# A nanobody against the bacterial toxin RelG

The starting design is a nanobody (VHH) whose three binding loops rest against a mostly helical surface of the toxin RelG. All structures here are modeled, so every effect on binding is a prediction rather than a measurement.

Target sequence: MVLYKILWKKSAEKDLKNIPHKLINRIIEVIDSLSKNPLPPRVRKITGSVNLYRLRIGDYRIIYEVNSNIKNVMIIYIRNRKDVYK

Starting nanobody: QVQLVESGGGVVQPGRSLRLSCAASGFTSGILSSGWYRQAPGKQRELVASIFSLSGRTNYADSVKGRFTISRDNSKNTMYLQMNSLKPEDTAVYYCATAYVVIESPSDVDHWGQGTQVTVSS

Computed backbone of the complex, before any changes:
């Protein structure tokens, strides 16, 4: 079994500051699972992108990039839906 | 409750090395960031080094890059700061710090240690 390496944009690390503590553990568990399966059942591909994907956890959205050639998942940002667009 | 205890400070000559340790105890679940701050007399507390556990990303103050290395031993709940090629301007009280998220400023820190003195003088 080949595991994807989970990488984080610096901005995604900073985004955790705006997330309720009790939800952070759930988000981390979902992100960790992407190493085994970067395209889990409820994922959505972002329209018009080559390899960007979105997962929903509560009111938050995890945006990430998958590079299957080098087996990397890059966490781009984690934001409340209201902070993405008004 | 989280408690942080620093050790390894002391008085050394310029060019020498010290290794600081920070042992964490209590309820450490959910801590995602660890780091070292320092404060010289009459100055503000400044970030020396930090590490974010999920990515392994480290940050260093420009003044210590290439000389200091932050590391962790997860089995011992202990964080280290290896300080090489010490200079007089490194003289300060060094504080261990932890946070539930990323550390960018002192206001991000959730838990502080009591501090350990490092003095570099000829």
């Amino acid at each position: 079994m080949v595991l994807y390496k989970i990488l984080w944009k610096k901005s995604a690390e900073k985004d955790l500051k705006n997330i309720p503590h009790k939800l952070i553990n759930r988000i981390i568990e979902v992100i960790d699972s992407l190493s085994k399966n970067p395209l889990p059942p409820r994922v959505r591909k972002i329209t018009g992108s080559v390899n960007l994907y979105r997962l929903r956890i509560g009111d938050y959205r995890i945006i990430y990039e998958v590079n299957s050639n080098i087996k990397n998942v890059m966490i781009i940002y984690i934001r409340n839906r209201k902070d993405v667009y008004k | 409750q989280v408690q942080l205890v620093e050790s390894g400070g002391g008085v050394v000559q310029p060019g020498r090395s010290l290794r600081l340790s920070c042992a964490a105890s209590g309820f450490t679940s959910g801590i995602l960031s660890s780091g070292w701050y320092r404060q010289a007399p009459g100055k503000q507390r400044e970030l020396v080094a930090s590490i974010f556990s999920l990515s392994g990303r480290t940050n260093y103050a420009d003044s210590v890059k290439g000389r200091f290395t932050i590391s962790r031993d997860n089995s011992k709940n202990t964080m280290y700061l290896q300080m090489n090629s010490l200079k007089p301007e490194d003289t300060a009280v060094y504080y261990c710090a932890t946070a539930y998220v990323v550390i960018e400023s002192p206001s991000d820190v959730d838990h502080w240690g009591q501090g350990t003195q490092v003095t570099v003088s000829s």

Residues are numbered sequentially along each chain, not by an antibody scheme. In CDR1, L32 lies against target I28. In CDR2, F52 and L54 cover target W8, E13, L16 and I28, while S55 and R57 make polar contacts with target E13. In CDR3, Y100 meets target H21, V101 and V102 make nonpolar contacts, and the acidic E104 and D108 engage the target lysine pair K14 and K17. Each mutant is compared with the parent sequence, meaning the best design up to that point.

## 1. V102D

The predicted effect of V102D is negative. The CDR3 valine rests against target K14 and K17, and the mutant has no reliable placement. Although an acid might seem suited to lysines, the valine probably contacts their hydrocarbon stems, which aspartate would match poorly.

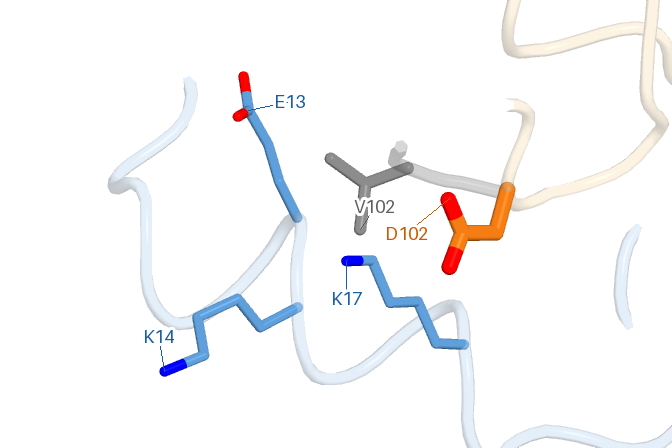
V102D beside target E13, K14 and K17, with the old side chain in gray, the new one in orange and target residues in blue. These views use one predicted model apiece and draw its polar contacts as dashes; the text counts only contacts that most of the models share.

## 2. V101M

V101M is expected to give a weaker binder. This CDR3 valine sits against target L16 and K17, and with methionine the binding geometry becomes uncertain. A compact, branched group may fit here better than a long, flexible one.

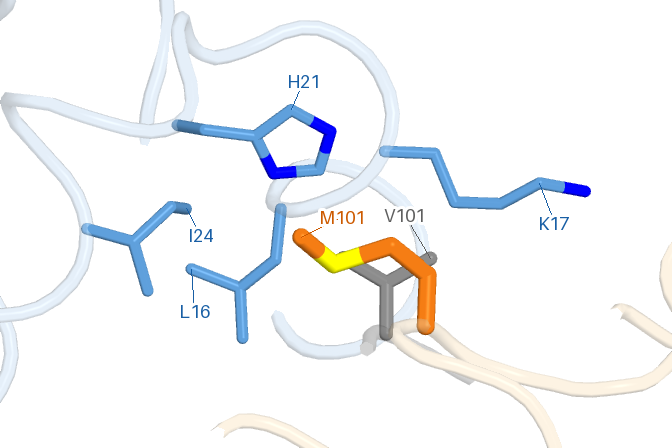
V101M with target L16, K17, H21 and I24.

## 3. L54T

L54T, in CDR2, has a negative predicted effect. Leucine spans target W8 and I28, and the mutant finds no convincing fit. Threonine may be too short to cover that surface.

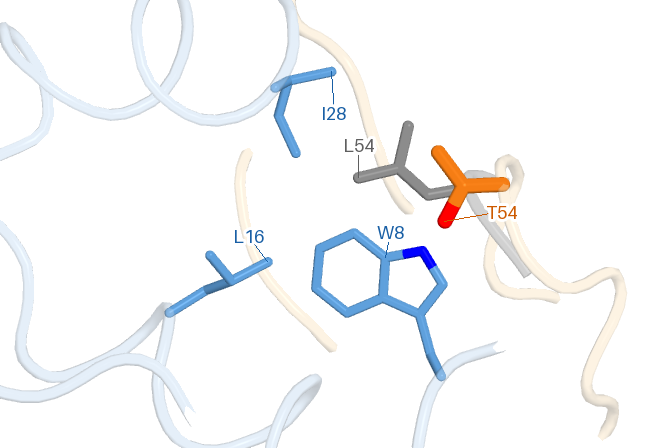
L54T with target W8, L16 and I28.

## 4. S55T+Y100H

S55T+Y100H is expected to be a stronger binder and becomes the parent sequence. Like serine, T55 touches target W8 and hydrogen-bonds to target E13, while H100 retains the contact with target H21. Elsewhere, binder L32 eases away from target I28, and binder V102 from target K17. These contacts do not explain the gain, and neither mutation can be credited alone.

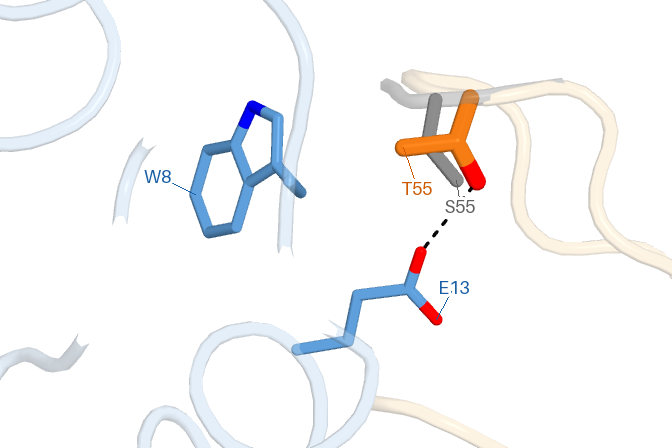
S55T with target W8 and E13.

## 5. L54I+T55I

For L54I+T55I, the predicted effect is strongly negative. The parent's two CDR2 residues share target W8, and the mutant cannot be placed reliably. Isoleucine at 55 lacks the hydroxyl that bonds to target E13, and at 54 it moves the branch point toward the backbone. Either change could be responsible.

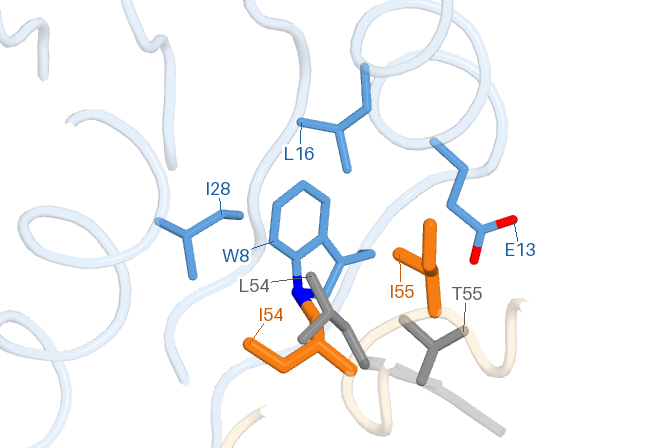
L54I+T55I with target W8, E13, L16 and I28.

## 6. D108E

D108E is expected to be a much weaker binder. The CDR3 aspartate forms a salt bridge with target K17, whereas the mutant yields no dependable complex. Since glutamate preserves the charge, the reach and orientation of the carboxylate probably matter.

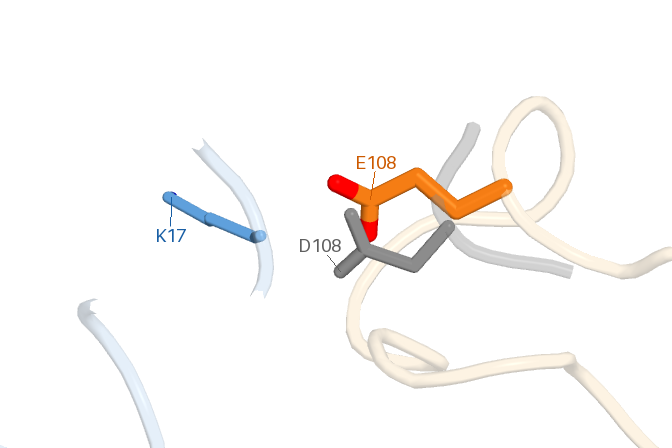
D108E with target K17.

## 7. L32W

L32W has a large negative predicted effect. In this parent, the CDR1 leucine only grazes target L16 and I24. Tryptophan leaves the binding mode unresolved, suggesting that a loose contact need not mean room for an indole ring.

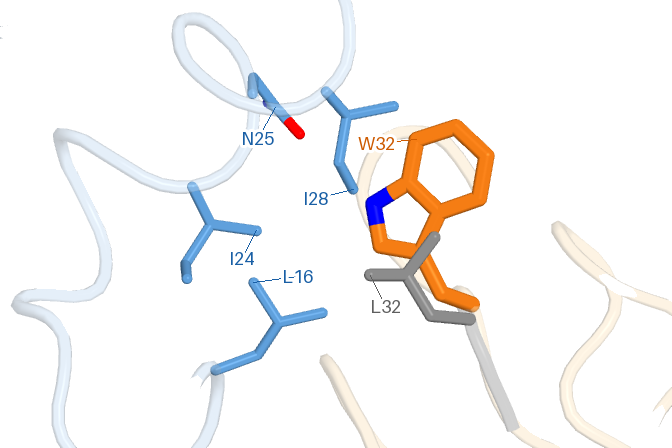
L32W with target L16, I24, N25 and I28.

## 8. V102K

A much weaker binder is expected from V102K. The valine now lies against target E13, and the mutant has no clear orientation on RelG. Lysine could pair with that acid but may be repelled by target K14 and K17. Together with V102D, this suggests a preference for a small, uncharged side chain.

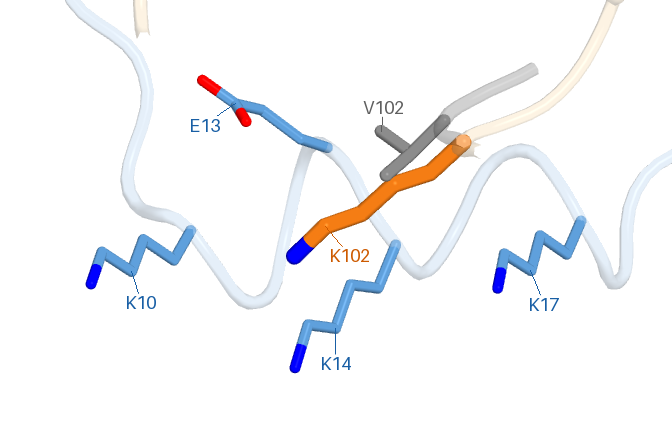
V102K overlaid on the parent's pose, with target K10, E13, K14 and K17.

## 9. S33G

The predicted effect of S33G is positive, and the mutation joins the parent sequence. Neither serine nor glycine at this CDR1 position touches the target consistently, so contacts offer no explanation. Glycine may let the loop adopt a more favorable shape.

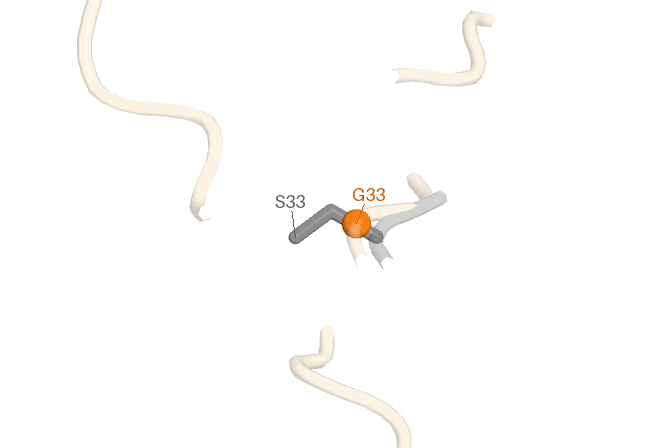
S33G, with no target residue near enough to be drawn.

## 10. F52V

F52V is expected to be a far weaker binder. The CDR2 phenyl ring lies across target E13 and L16, and without it no trustworthy arrangement emerges. Valine probably leaves much of that space unfilled.

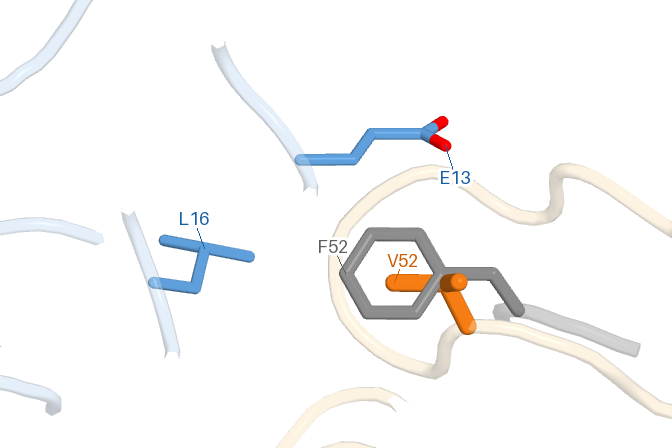
F52V with target E13 and L16.

## 11. F52Y

With F52Y, the predicted effect is strongly negative. Tyrosine preserves the ring that meets target E13 and L16, yet the mutant's placement is uncertain. Its hydroxyl may be crowded or buried without a partner, so aromatic character alone appears insufficient.

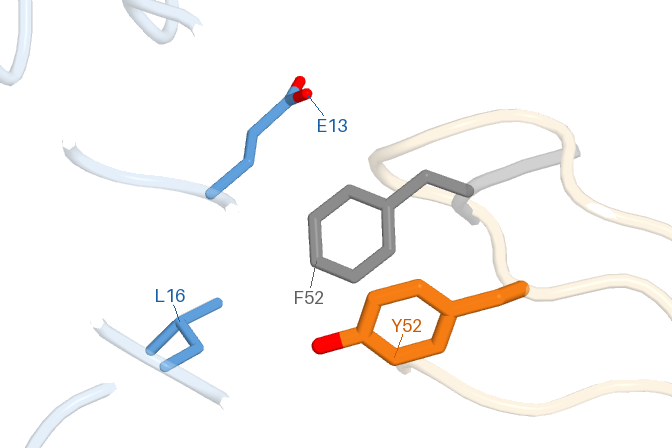
F52Y with target E13 and L16.

## 12. T55N

T55N is expected to make a much weaker binder. Asparagine keeps the hydrogen bond to target E13 but loses threonine's close packing against target W8 and E13. Binder L32 regains target I28 without offsetting the loss. The shape of the side chain at 55 therefore seems to matter alongside its hydrogen bond.

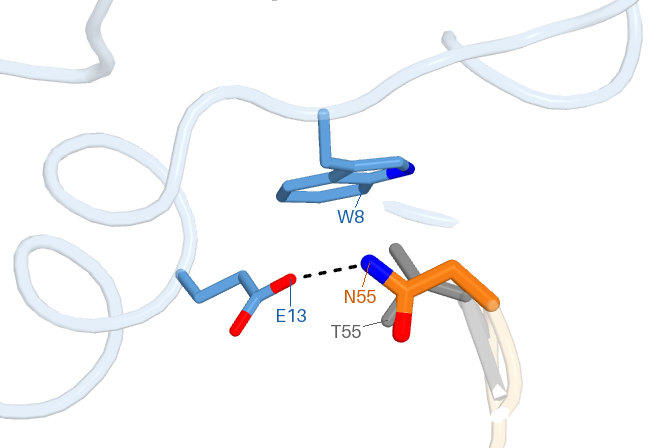
T55N with target W8 and E13.

## 13. F52K+D108Y

F52K+D108Y has a strongly negative predicted effect. One mutation replaces the ring beside target L16 with a charged chain, and the other removes an acid paired with target K17. The resulting complex is poorly defined, and the two contributions cannot be separated.

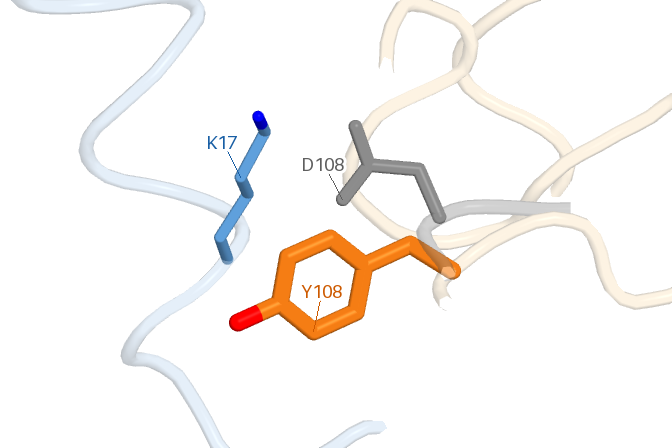
D108Y overlaid on the parent's pose, with target K17.

## 14. F52Y+H100F

F52Y+H100F is expected to be a far weaker binder. Phenylalanine replaces the polar ring facing target H21, and the mutant has no dependable fit. Because F52Y alone is already very unfavorable, this says little about position 100.

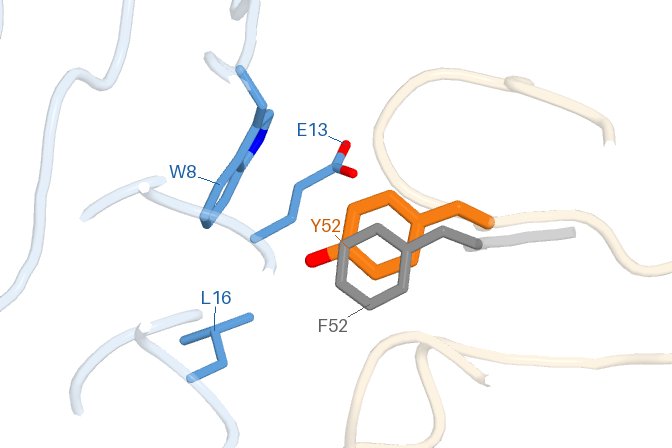
F52Y with target W8, E13 and L16.

## 15. L54R

L54R has a positive predicted effect and is carried into the parent sequence. Arginine gives up leucine's contact with target I28, stays against target W8 and adds a salt bridge to target D32. Its long stem plausibly preserves nonpolar contact while its charged tip reaches a new partner. The neighbors also adjust: binder L32 meets target I28, binder F52 gains target W8, and binder T55 loses its packing against target E13 but keeps the hydrogen bond.

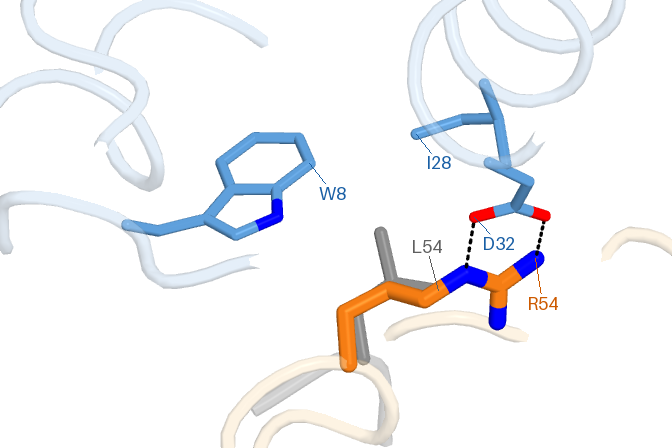
L54R with target W8, I28 and D32.

## 16. G30S+F52Y

The predicted effect of G30S+F52Y is strongly negative. In the parent, G30 of CDR1 just brushes target N25, while F52 covers target W8, E13 and L16. The mutant's position on RelG is unclear. F52Y could account for the loss, leaving the effect of G30S unknown.

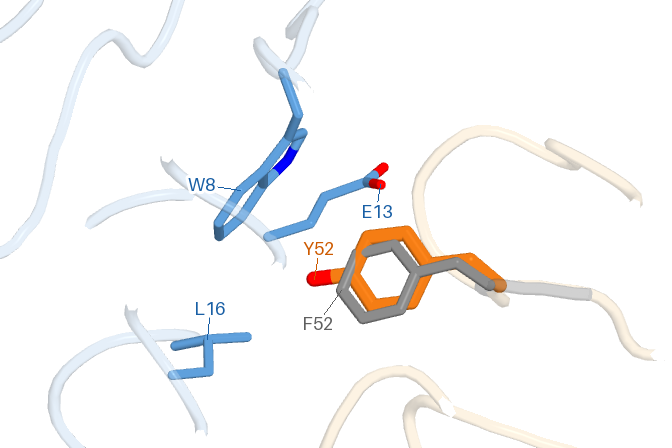
F52Y beside target W8, E13 and L16.

## 17. R54S+V101Y

R54S+V101Y is expected to be a much weaker binder. Serine cannot reproduce the salt bridge to target D32, and tyrosine may crowd the valine's site against target L16 and K17. No reliable complex emerges, and either mutation may contribute.

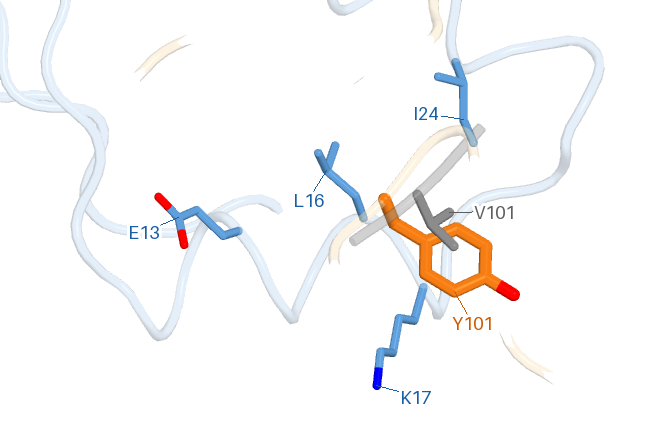
V101Y with target E13, L16, K17 and I24.

## What RelG wants from a binder

The best design is mutant 15, which carries S33G+L54R+S55T+Y100H. It is expected to be a much stronger binder than the starting nanobody, although its interface is modeled with only moderate confidence.

Final sequence: QVQLVESGGGVVQPGRSLRLSCAASGFTSGILGSGWYRQAPGKQRELVASIFSRTGRTNYADSVKGRFTISRDNSKNTMYLQMNSLKPEDTAVYYCATAHVVIESPSDVDHWGQGTQVTVSS

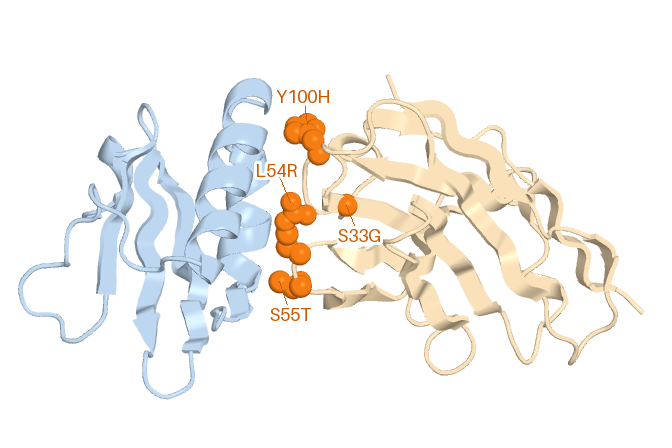
The final complex, with RelG in pale blue, the nanobody in pale orange and side chains that differ from the start as orange spheres.

The predictions favor a closely fitted CDR2. Phenylalanine at 52 covers target W8, E13 and L16, and arginine at 54 links target W8 to D32. Threonine at 55 combines contact with target W8 and a hydrogen bond to target E13. Binder R57, never varied, bonds to the backbone of target W8 and pairs with target E13.

In CDR3, they favor compact valines at 101 and 102, with E104 and D108 supplying negative charge to the target lysines K14 and K17. Histidine at 100 is compatible with target H21, though its own contribution is unresolved. In CDR1, leucine at 32 suits target I28, and glycine at 33 appears to help indirectly.

The predictions argue against great bulk at binder position 32, a short side chain at 54, a longer one at 101 and either charge at 102. Even the conservative F52Y and D108E are strongly disfavored, which suggests that this surface needs matching shape as well as matching chemistry.